# Interface mutations in a minibinder against a YCII-related protein

The target is a YCII-related domain-containing protein from Pseudomonadota, possibly a single domain of it: MWRHDVKTVVILTLKTGASGEALARLSAQETEAVWQGFATGCVRAAYGLLEGAGAVLELETATAEEAARYVDSLPYVAQGLLDVRRCALKPFSGFAMLTK

The starting binder has 70 residues: VSANLERRMRMLEYVEELANMSDAALARELGPVGDQLSPEVRRETVANLRAAYRKIAREGRRDIAAELAQ

Predicted starting complex, target first:
């Protein structure tokens, strides 16, 4: 199967002090936004963190900017409730990459 | 059937399981955040989540069926 150009792993963690009521109020919208990502095919997997409050998303998009726009549009992210770390990835090319 | 379609179908099965959980089970999935909520807000949150899961399941199944029919 042909892949998109960029795979991105996104780690989302709850900010200290995030309001429980804000999380609750937006939870349905957040769920729908993540499902929309599955439906369009840009979200390839989603996981909850086993320890702590957060999630991990695997994205495939034409550009890293597209992945960033999707993540920034998530209700929890847009409302400043989560810390976001994004890692754009390339195929593992073997040990040559480790010597550079 | 593509790997992407299979992934979406498996995720919808999980969403349907969430939609069918009891109110008590869904409230427990909120974890410590849910414990901070008043009983009224907690009930409303559970109801809104269930509605979202049901909507996703209904629309997702419809979309997949339409894709397979083409």
């Amino acid at each position: 199967m042909w892949r998109h150009d960029v795979k991105t792993v996104v780690i989302l963690t709850l900010k200290t002090g995030a309001s429980g009521e804000a999380l609750a109020r937006l939870s349905a919208q957040e769920t729908e936004a993540v499902w929309q990502g599955f439906a369009t095919g840009c979200v390839r997997a989603a996981y909850g963190l086993l320890e702590g409050a957060g999630a991990v998303l695997e994205l495939e998009t034409a550009t890293a900017e597209e992945a960033a726009r999707y993540v920034d549009s998530l209700p929890y992210v847009a409302q400043g409730l989560l810390d976001v770390r994004r890692c754009a990835l390339k195929p593992f090319s073997g040990f040559a990459m480790l010597t550079k | 059937v593509s790997a992407n379609l299979e992934r979406r179908m498996r995720m919808l099965e999980y969403v349907e399981e969430l939609a069918n959980m009891s109110d008590a089970a869904l409230a427990r999935e909120l974890g410590p955040v849910g414990d901070q909520l008043s009983p009224e807000v907690r009930r409303e949150t559970v109801a809104n989540l269930r509605a979202a899961y049901r909507k996703i399941a209904r629309e997702g199944r419809r979309d997949i069926a339409a894709e397979l029919a083409q």

The site is largely helical, running from target G20 to R44, with a nearby loop around target A53. Binder helix 1 sets M11 and L12 against target W35, and R8 and M11 against target F38. Helix 4 follows target A24, S27, A28 and T31, then reaches target E32 through a salt bridge from K55 and target W35 through I56.

All structures and effects on binding are computed, not measured. Each trial mutates the template, meaning the best binder so far. Residues belong to the binder unless labelled as the target's.

## Trial 1: S2V, L37F, A52S

With S2V, L37F and A52S, the modelled interface deteriorates sharply. In the template, L37 rests against target E21 and A24, A52 meets target A28, and S2 makes no lasting contact. The mutant cannot be placed reliably, so crowding by phenylalanine or a poorly accommodated serine hydroxyl is only a guess.

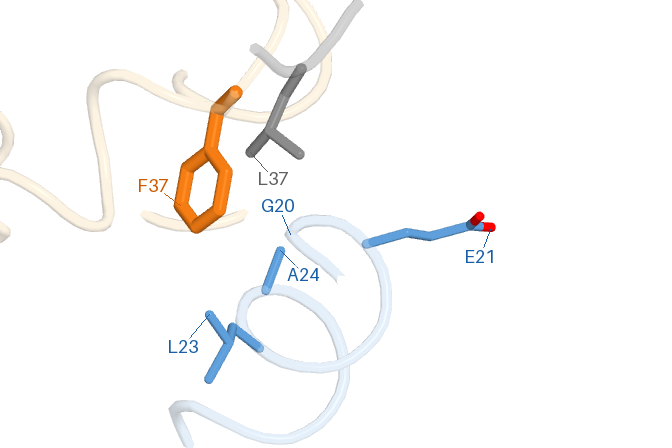
L37F near target G20, E21, L23 and A24, with the old side chain gray, the new one orange and target residues blue. Only one of the repeated predictions is pictured each time, with dashes for its possible hydrogen bonds; the text goes by what most predictions agree on, which may be fewer bonds.

## Trial 2: R7Y, R8W, L49H

R7Y, R8W and L49H make the modelled interface much worse. The original arginines lie against target R44 and F38, respectively, and L49 against target S27. Rigid rings may fit poorly where these flexible chains sit, but no dependable pose emerges to check this.

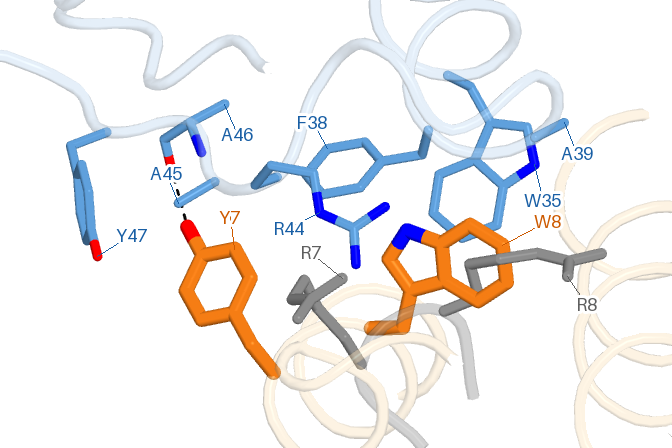
R7Y and R8W beside target W35, F38, A39 and R44.

## Trial 3: N4Q, V41D

After N4Q and V41D, the modelled interface improves. N4 only grazes target G41 and R44, whereas glutamine, a methylene longer, hydrogen-bonds to the backbone of target F38 and A39. V41 hardly reaches target E21, but aspartate hydrogen-bonds to its backbone and sits against target G20. A carboxylate plausibly suits the exposed amides at the start of a helix.

Meanwhile, P32 settles on target G52 and A53, V33 moves from target G20 and L23 to target A53, and L37 leaves target A24. Credit cannot be divided between the mutations, and both enter the template.

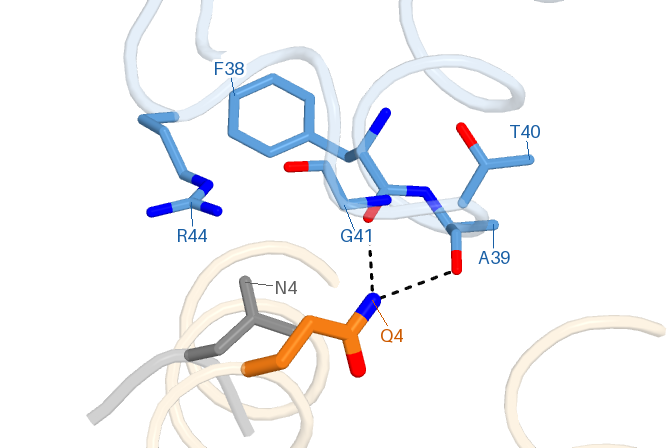
N4Q near target F38, A39, G41 and R44.

## Trial 4: E44D, Y53E, I56W

Combining E44D, Y53E and I56W causes a large deterioration in the modelled interface. The template has E44 on target A24, Y53 on target T31, and I56 on target E32 and W35. No credible arrangement is found for the mutant. Glutamate at 53 may be repelled by target E32, and tryptophan may be too large for position 56.

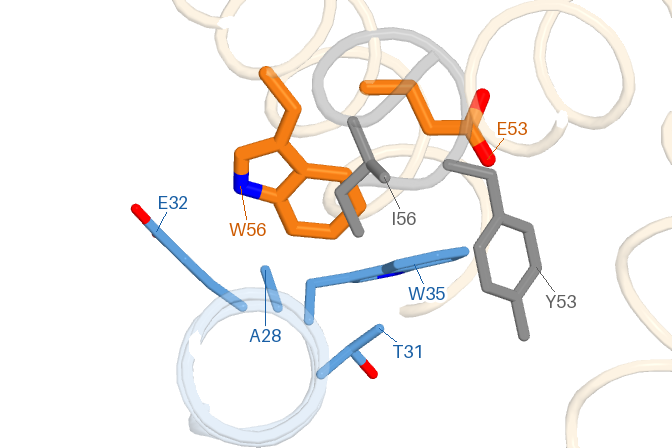
I56W and Y53E facing target A28, T31, E32 and W35.

## Trial 5: Q4V, I56Y

With Q4V and I56Y, the modelled interface deteriorates markedly. Valine has no side-chain amide, and the bonds to the backbone of target F38 and A39 vanish. Tyrosine keeps the contacts of I56, adds target T31 and hydrogen-bonds to target E32. However, R8, L12 and A52 lose target A39, W35 and A28, respectively. The new hydrogen bonds apparently do not repay the loosening of helix 1.

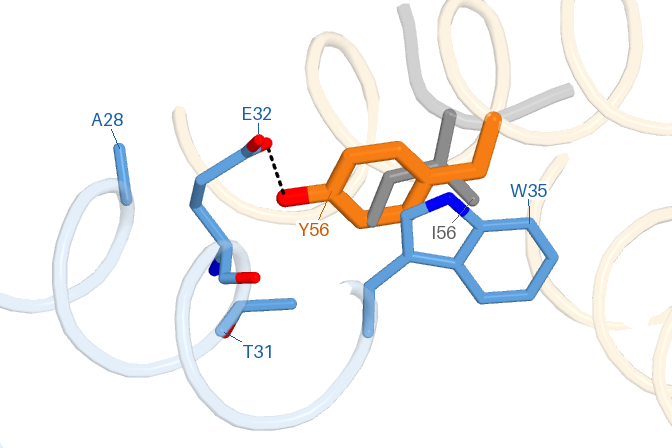
I56Y beside target T31, E32 and W35.

## Trial 6: M11Y, N48V, Y53N

M11Y, N48V and Y53N leave the modelled interface far worse, with no trustworthy placement. Valine cannot reproduce the side-chain hydrogen bonding of N48, which engages the backbone of target A24. Asparagine offers target T31 less surface than Y53, and tyrosine may fit target W35 and F38 less easily than pliable M11.

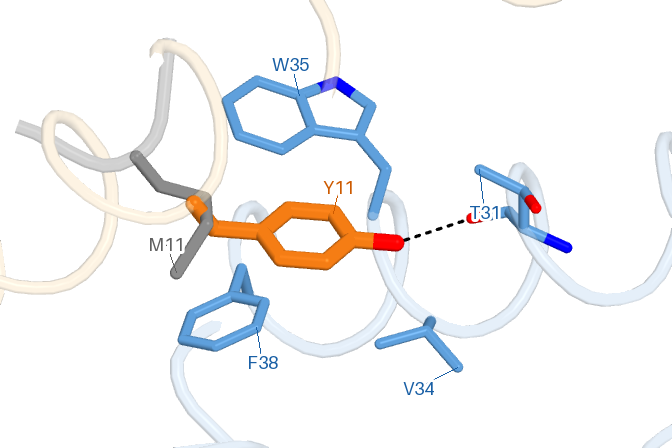
M11Y near target V34, W35 and F38.

## Trial 7: R7P, A52D

Under R7P and A52D, the modelled interface deteriorates severely. The template's R7 lies against target R44 despite their like charges, and proline probably disrupts helix 1. Aspartate puts a charge where A52 meets the methyl group of target A28. Both explanations are tentative, since the mutant's position is unresolved.

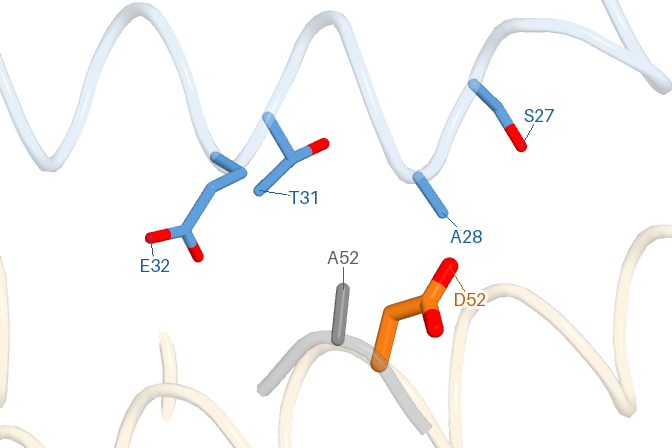
A52D opposite target S27, A28, T31 and E32.

## Trial 8: Q4R, M11F

Q4R and M11F worsen the modelled interface. Arginine keeps the backbone bond to target A39 and touches target G41, but loses the bond to target F38. Phenylalanine contacts target W35 and F38 just as methionine does. The lost bond may matter, although a subtler misfit of the ring is also possible.

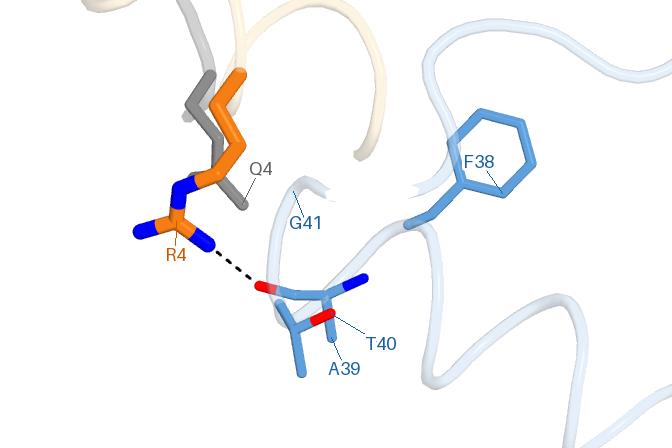
Q4R alongside target F38, A39, T40 and G41.

## Trial 9: M11R, P32D, D41V

With M11R, P32D and D41V, the modelled interface deteriorates. R11 still lies on target W35 and F38, but D32 gives up proline's contacts with target G52 and A53. V41 trades target G20 and the backbone bond to target E21 for contact with target R25. The binder shifts, perhaps because these attachments help hold it in register.

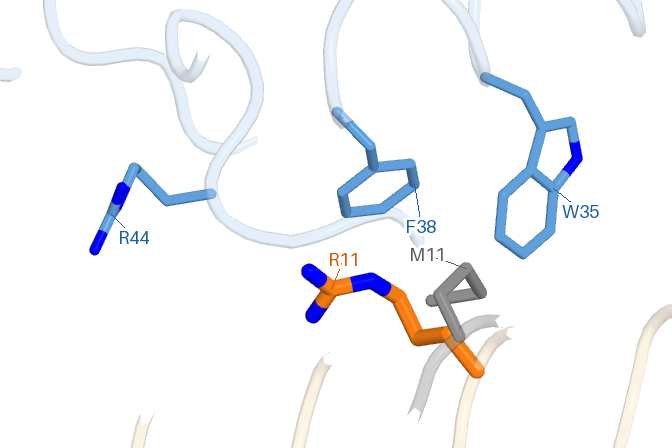
M11R near target W35, F38 and R44.

## Trial 10: N48D, I56V

N48D and I56V bring a steep decline in the modelled interface. Aspartate lacks asparagine's hydrogen-bond donor, which could explain the lost bond to the backbone of target A24. The shorter valine retains target W35 but not target E32. The binder also moves, and P32 leaves the target loop.

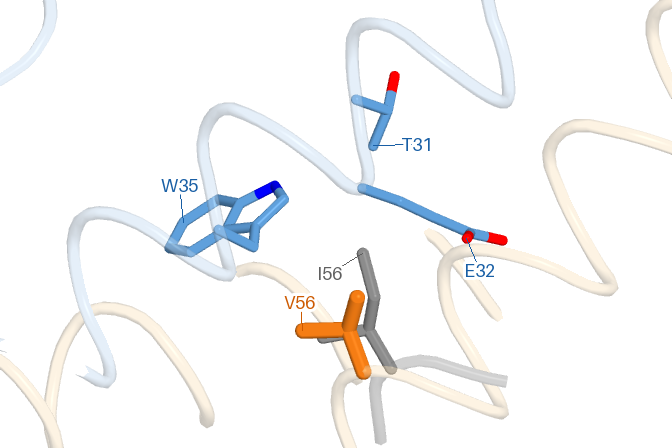
I56V facing target T31, E32 and W35.

## Trial 11: V33L, A57V, I64V

With V33L, A57V and I64V, the modelled interface improves. Leucine touches target A53 as valine does, and positions 57 and 64 have no persistent target contact before or after. The contacts do not explain the gain, though leucine may fill its nonpolar surroundings better. All three mutations join the template.

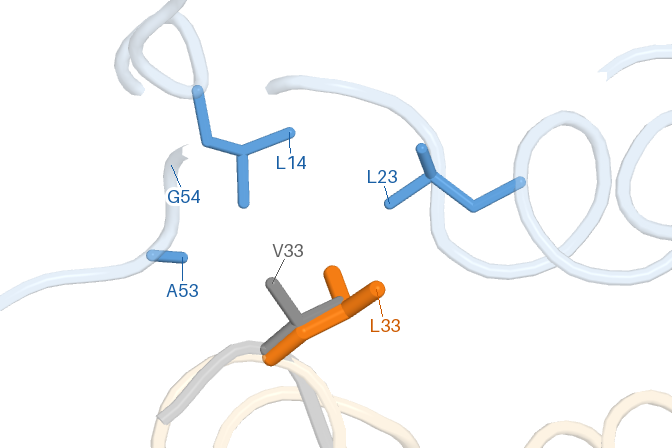
V33L among target L14, L23, A53 and G54.

## Trial 12: Q36W, E44V, A52Y

Q36W, E44V and A52Y degrade the modelled interface substantially. Tryptophan turns a marginal contact into packing across target L14, A18, G20 and L23, and V44 stays on target A24. Y52 moves from target A28 to target T31 and E32, while the K55 salt bridge disappears and P32 loses target A53. The larger residues seem to gain surface at their neighbours' expense.

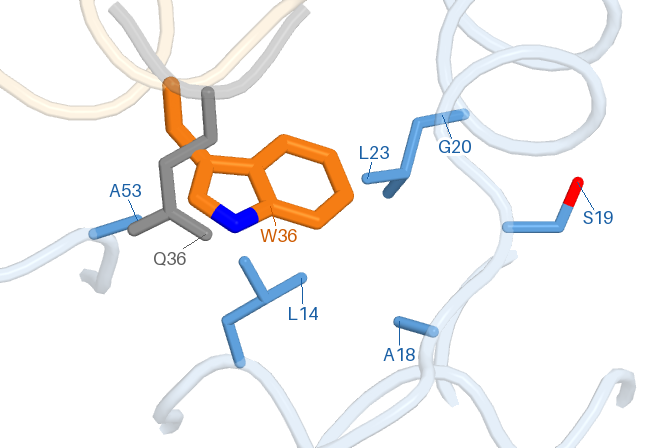
Q36W near target L14, A18, G20 and L23.

## Trial 13: A52S, K55N

Following A52S and K55N, the modelled interface deteriorates. Serine keeps target A28 and adds a hydrogen bond to target E32, but the short, neutral N55 scarcely reaches that glutamate. The hydroxyl appears to be an inadequate substitute for lysine's salt bridge.

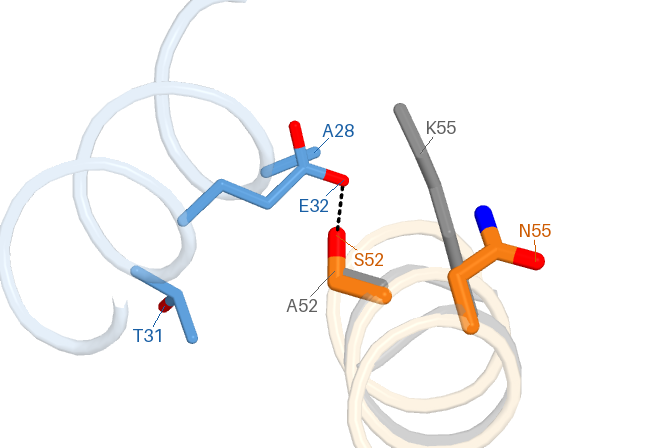
A52S and K55N opposite target A28, T31 and E32.

## Trial 14: Q4R, T45M

Q4R and T45M leave the modelled interface essentially unchanged, and the template stands. Methionine extends threonine's contact with target A24 to target L23 and S27. Arginine loses the backbone bond to target A39 and brings positive charge near target R44. A gain and a loss may be cancelling.

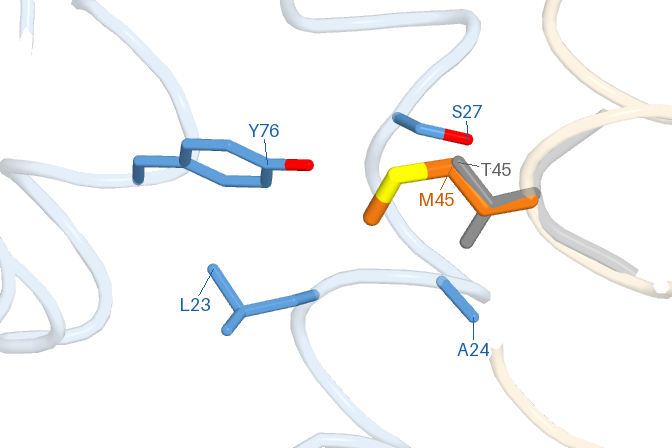
T45M beside target L23, A24, S27 and Y76.

## Trial 15: L12R, L33E

With L12R and L33E, the modelled interface deteriorates strongly. R12 still touches target W35, and E33 keeps target A53 while adding a backbone bond to target G54. Contacts alone do not account for the drop. A likely cost is stripping water from charged groups placed where leucines meet nonpolar surface.

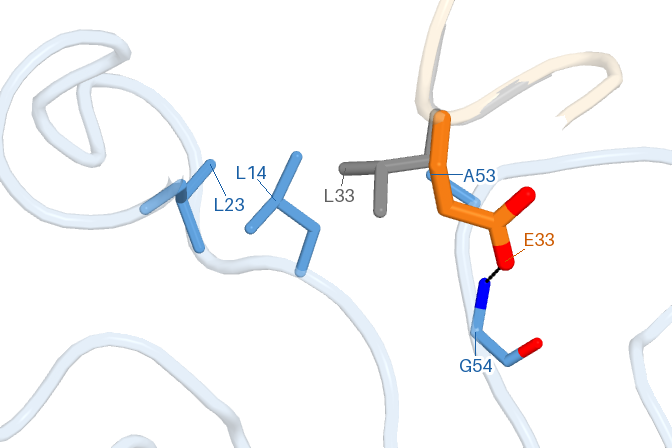
L33E among target L14, L23, A53 and G54.

## Trial 16: R7K, Q36E, D41V

R7K, Q36E and D41V set the modelled interface back. Lysine exchanges packing on target F38 for a backbone bond to target R44, and R8 loses target F38 and A39. E36 loses glutamine's faint contacts. V41 touches target E21 without bonding to its backbone, a loss shared with trial 9 and a plausible contributor.

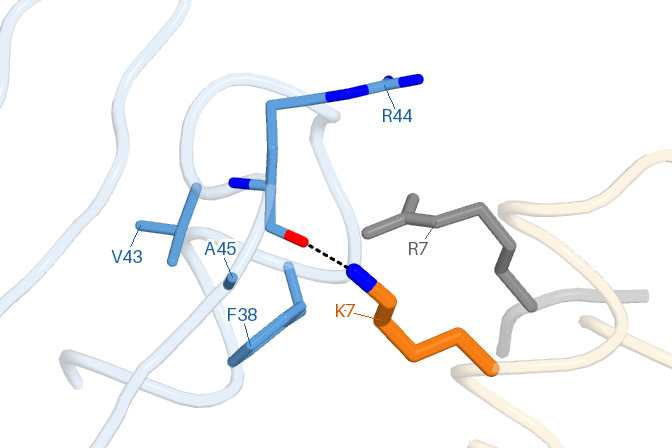
R7K near target F38, V43, R44 and A45.

## Trial 17: L37R, Y53F

After L37R and Y53F, the modelled interface deteriorates. Leucine lies against target G20 and L23, whereas arginine only brushes target L23 and Y76. F53 preserves the contact with target T31, so suspicion falls more on the lost leucine packing, although the missing hydroxyl could also count.

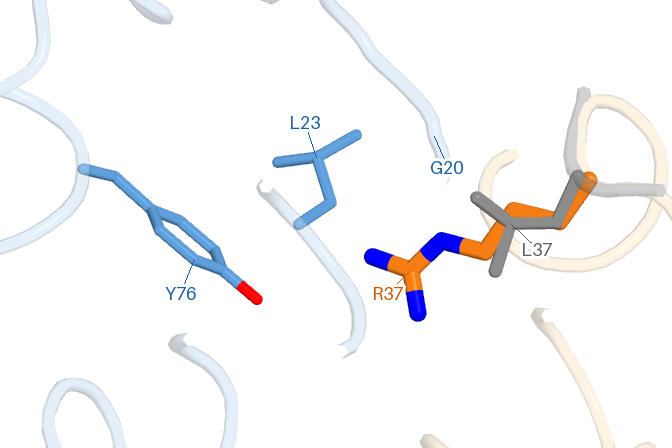
L37R beside target G20, L23 and Y76.

## Trial 18: D41E, R42K

With D41E and R42K, the modelled interface holds about level, and neither is retained. Glutamate preserves the contact with target G20 and the backbone bond to target E21, while position 42 remains without a stable target contact. Either acidic side chain seems to serve at 41.

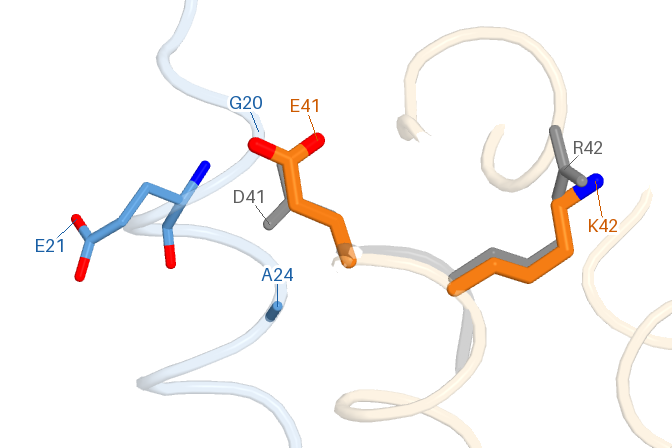
D41E and R42K with target G20, E21 and A24.

## Trial 19: Q4R, M11Q, A52V

Q4R, M11Q and A52V yield a poorer modelled interface. R4 loses the bond to target A39. Q11 keeps target W35 but, along with R8, lets go of target F38. V52 meets target T31 and E32 instead of target A28. Thinner coverage of the aromatic patch and extra bulk at 52 may both contribute.

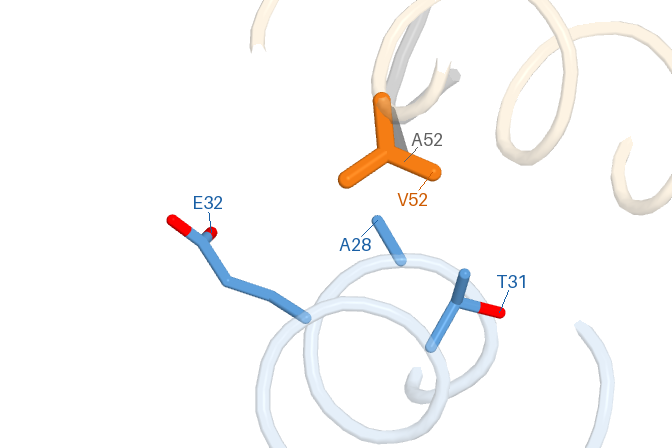
A52V opposite target A28, T31 and E32.

## The resulting design

The best design is the template from trial 11, carrying N4Q, V33L, V41D, A57V and I64V. Its interface is confidently predicted and, in the model, far better than that of the start.

Its sequence is: VSAQLERRMRMLEYVEELANMSDAALARELGPLGDQLSPEDRRETVANLRAAYRKIVREGRRDVAAELAQ

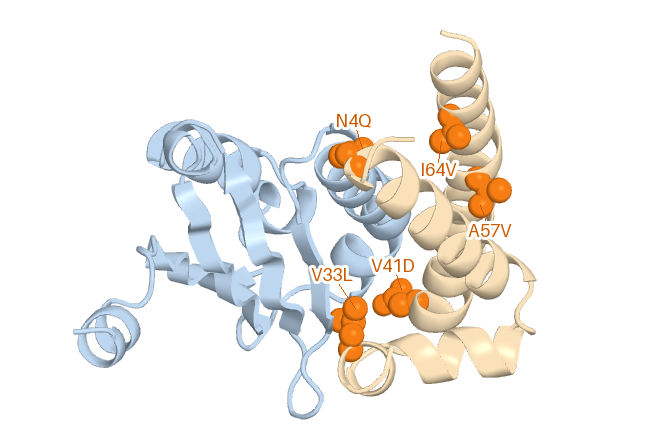
The whole final complex, with the target pale blue, the binder pale orange and side chains that differ from the start as orange spheres.

## What this target wants from a binder

Every trial combines mutations, so preferences at single positions are inferences. The predictions favor polar side chains that reach the target backbone: glutamine at 4 for target A39, aspartate or glutamate at 41 for target E21, and asparagine at 48 for target A24. They also favor lysine at 55 opposite target E32.

Around target W35 and F38, the preferred arrangement is methionine at 11, leucine at 12 and isoleucine at 56, flanked by the long arginines at 7 and 8. Proline at 32 and leucine at 33 cover the loop at target G52 and A53, and leucine at 37 covers target G20 and L23. Along helix 4, a small alanine at 52 suits target A28, with leucine at 49 and tyrosine at 53 on target S27 and T31.

The predictions disfavor designs with charges at the nonpolar positions, proline within helix 1, valine at 41, larger residues at 52, or aromatic rings at 11 and 56. Added contacts offer little predicted benefit when they come at the cost of existing backbone bonds, nonpolar packing or the salt bridge.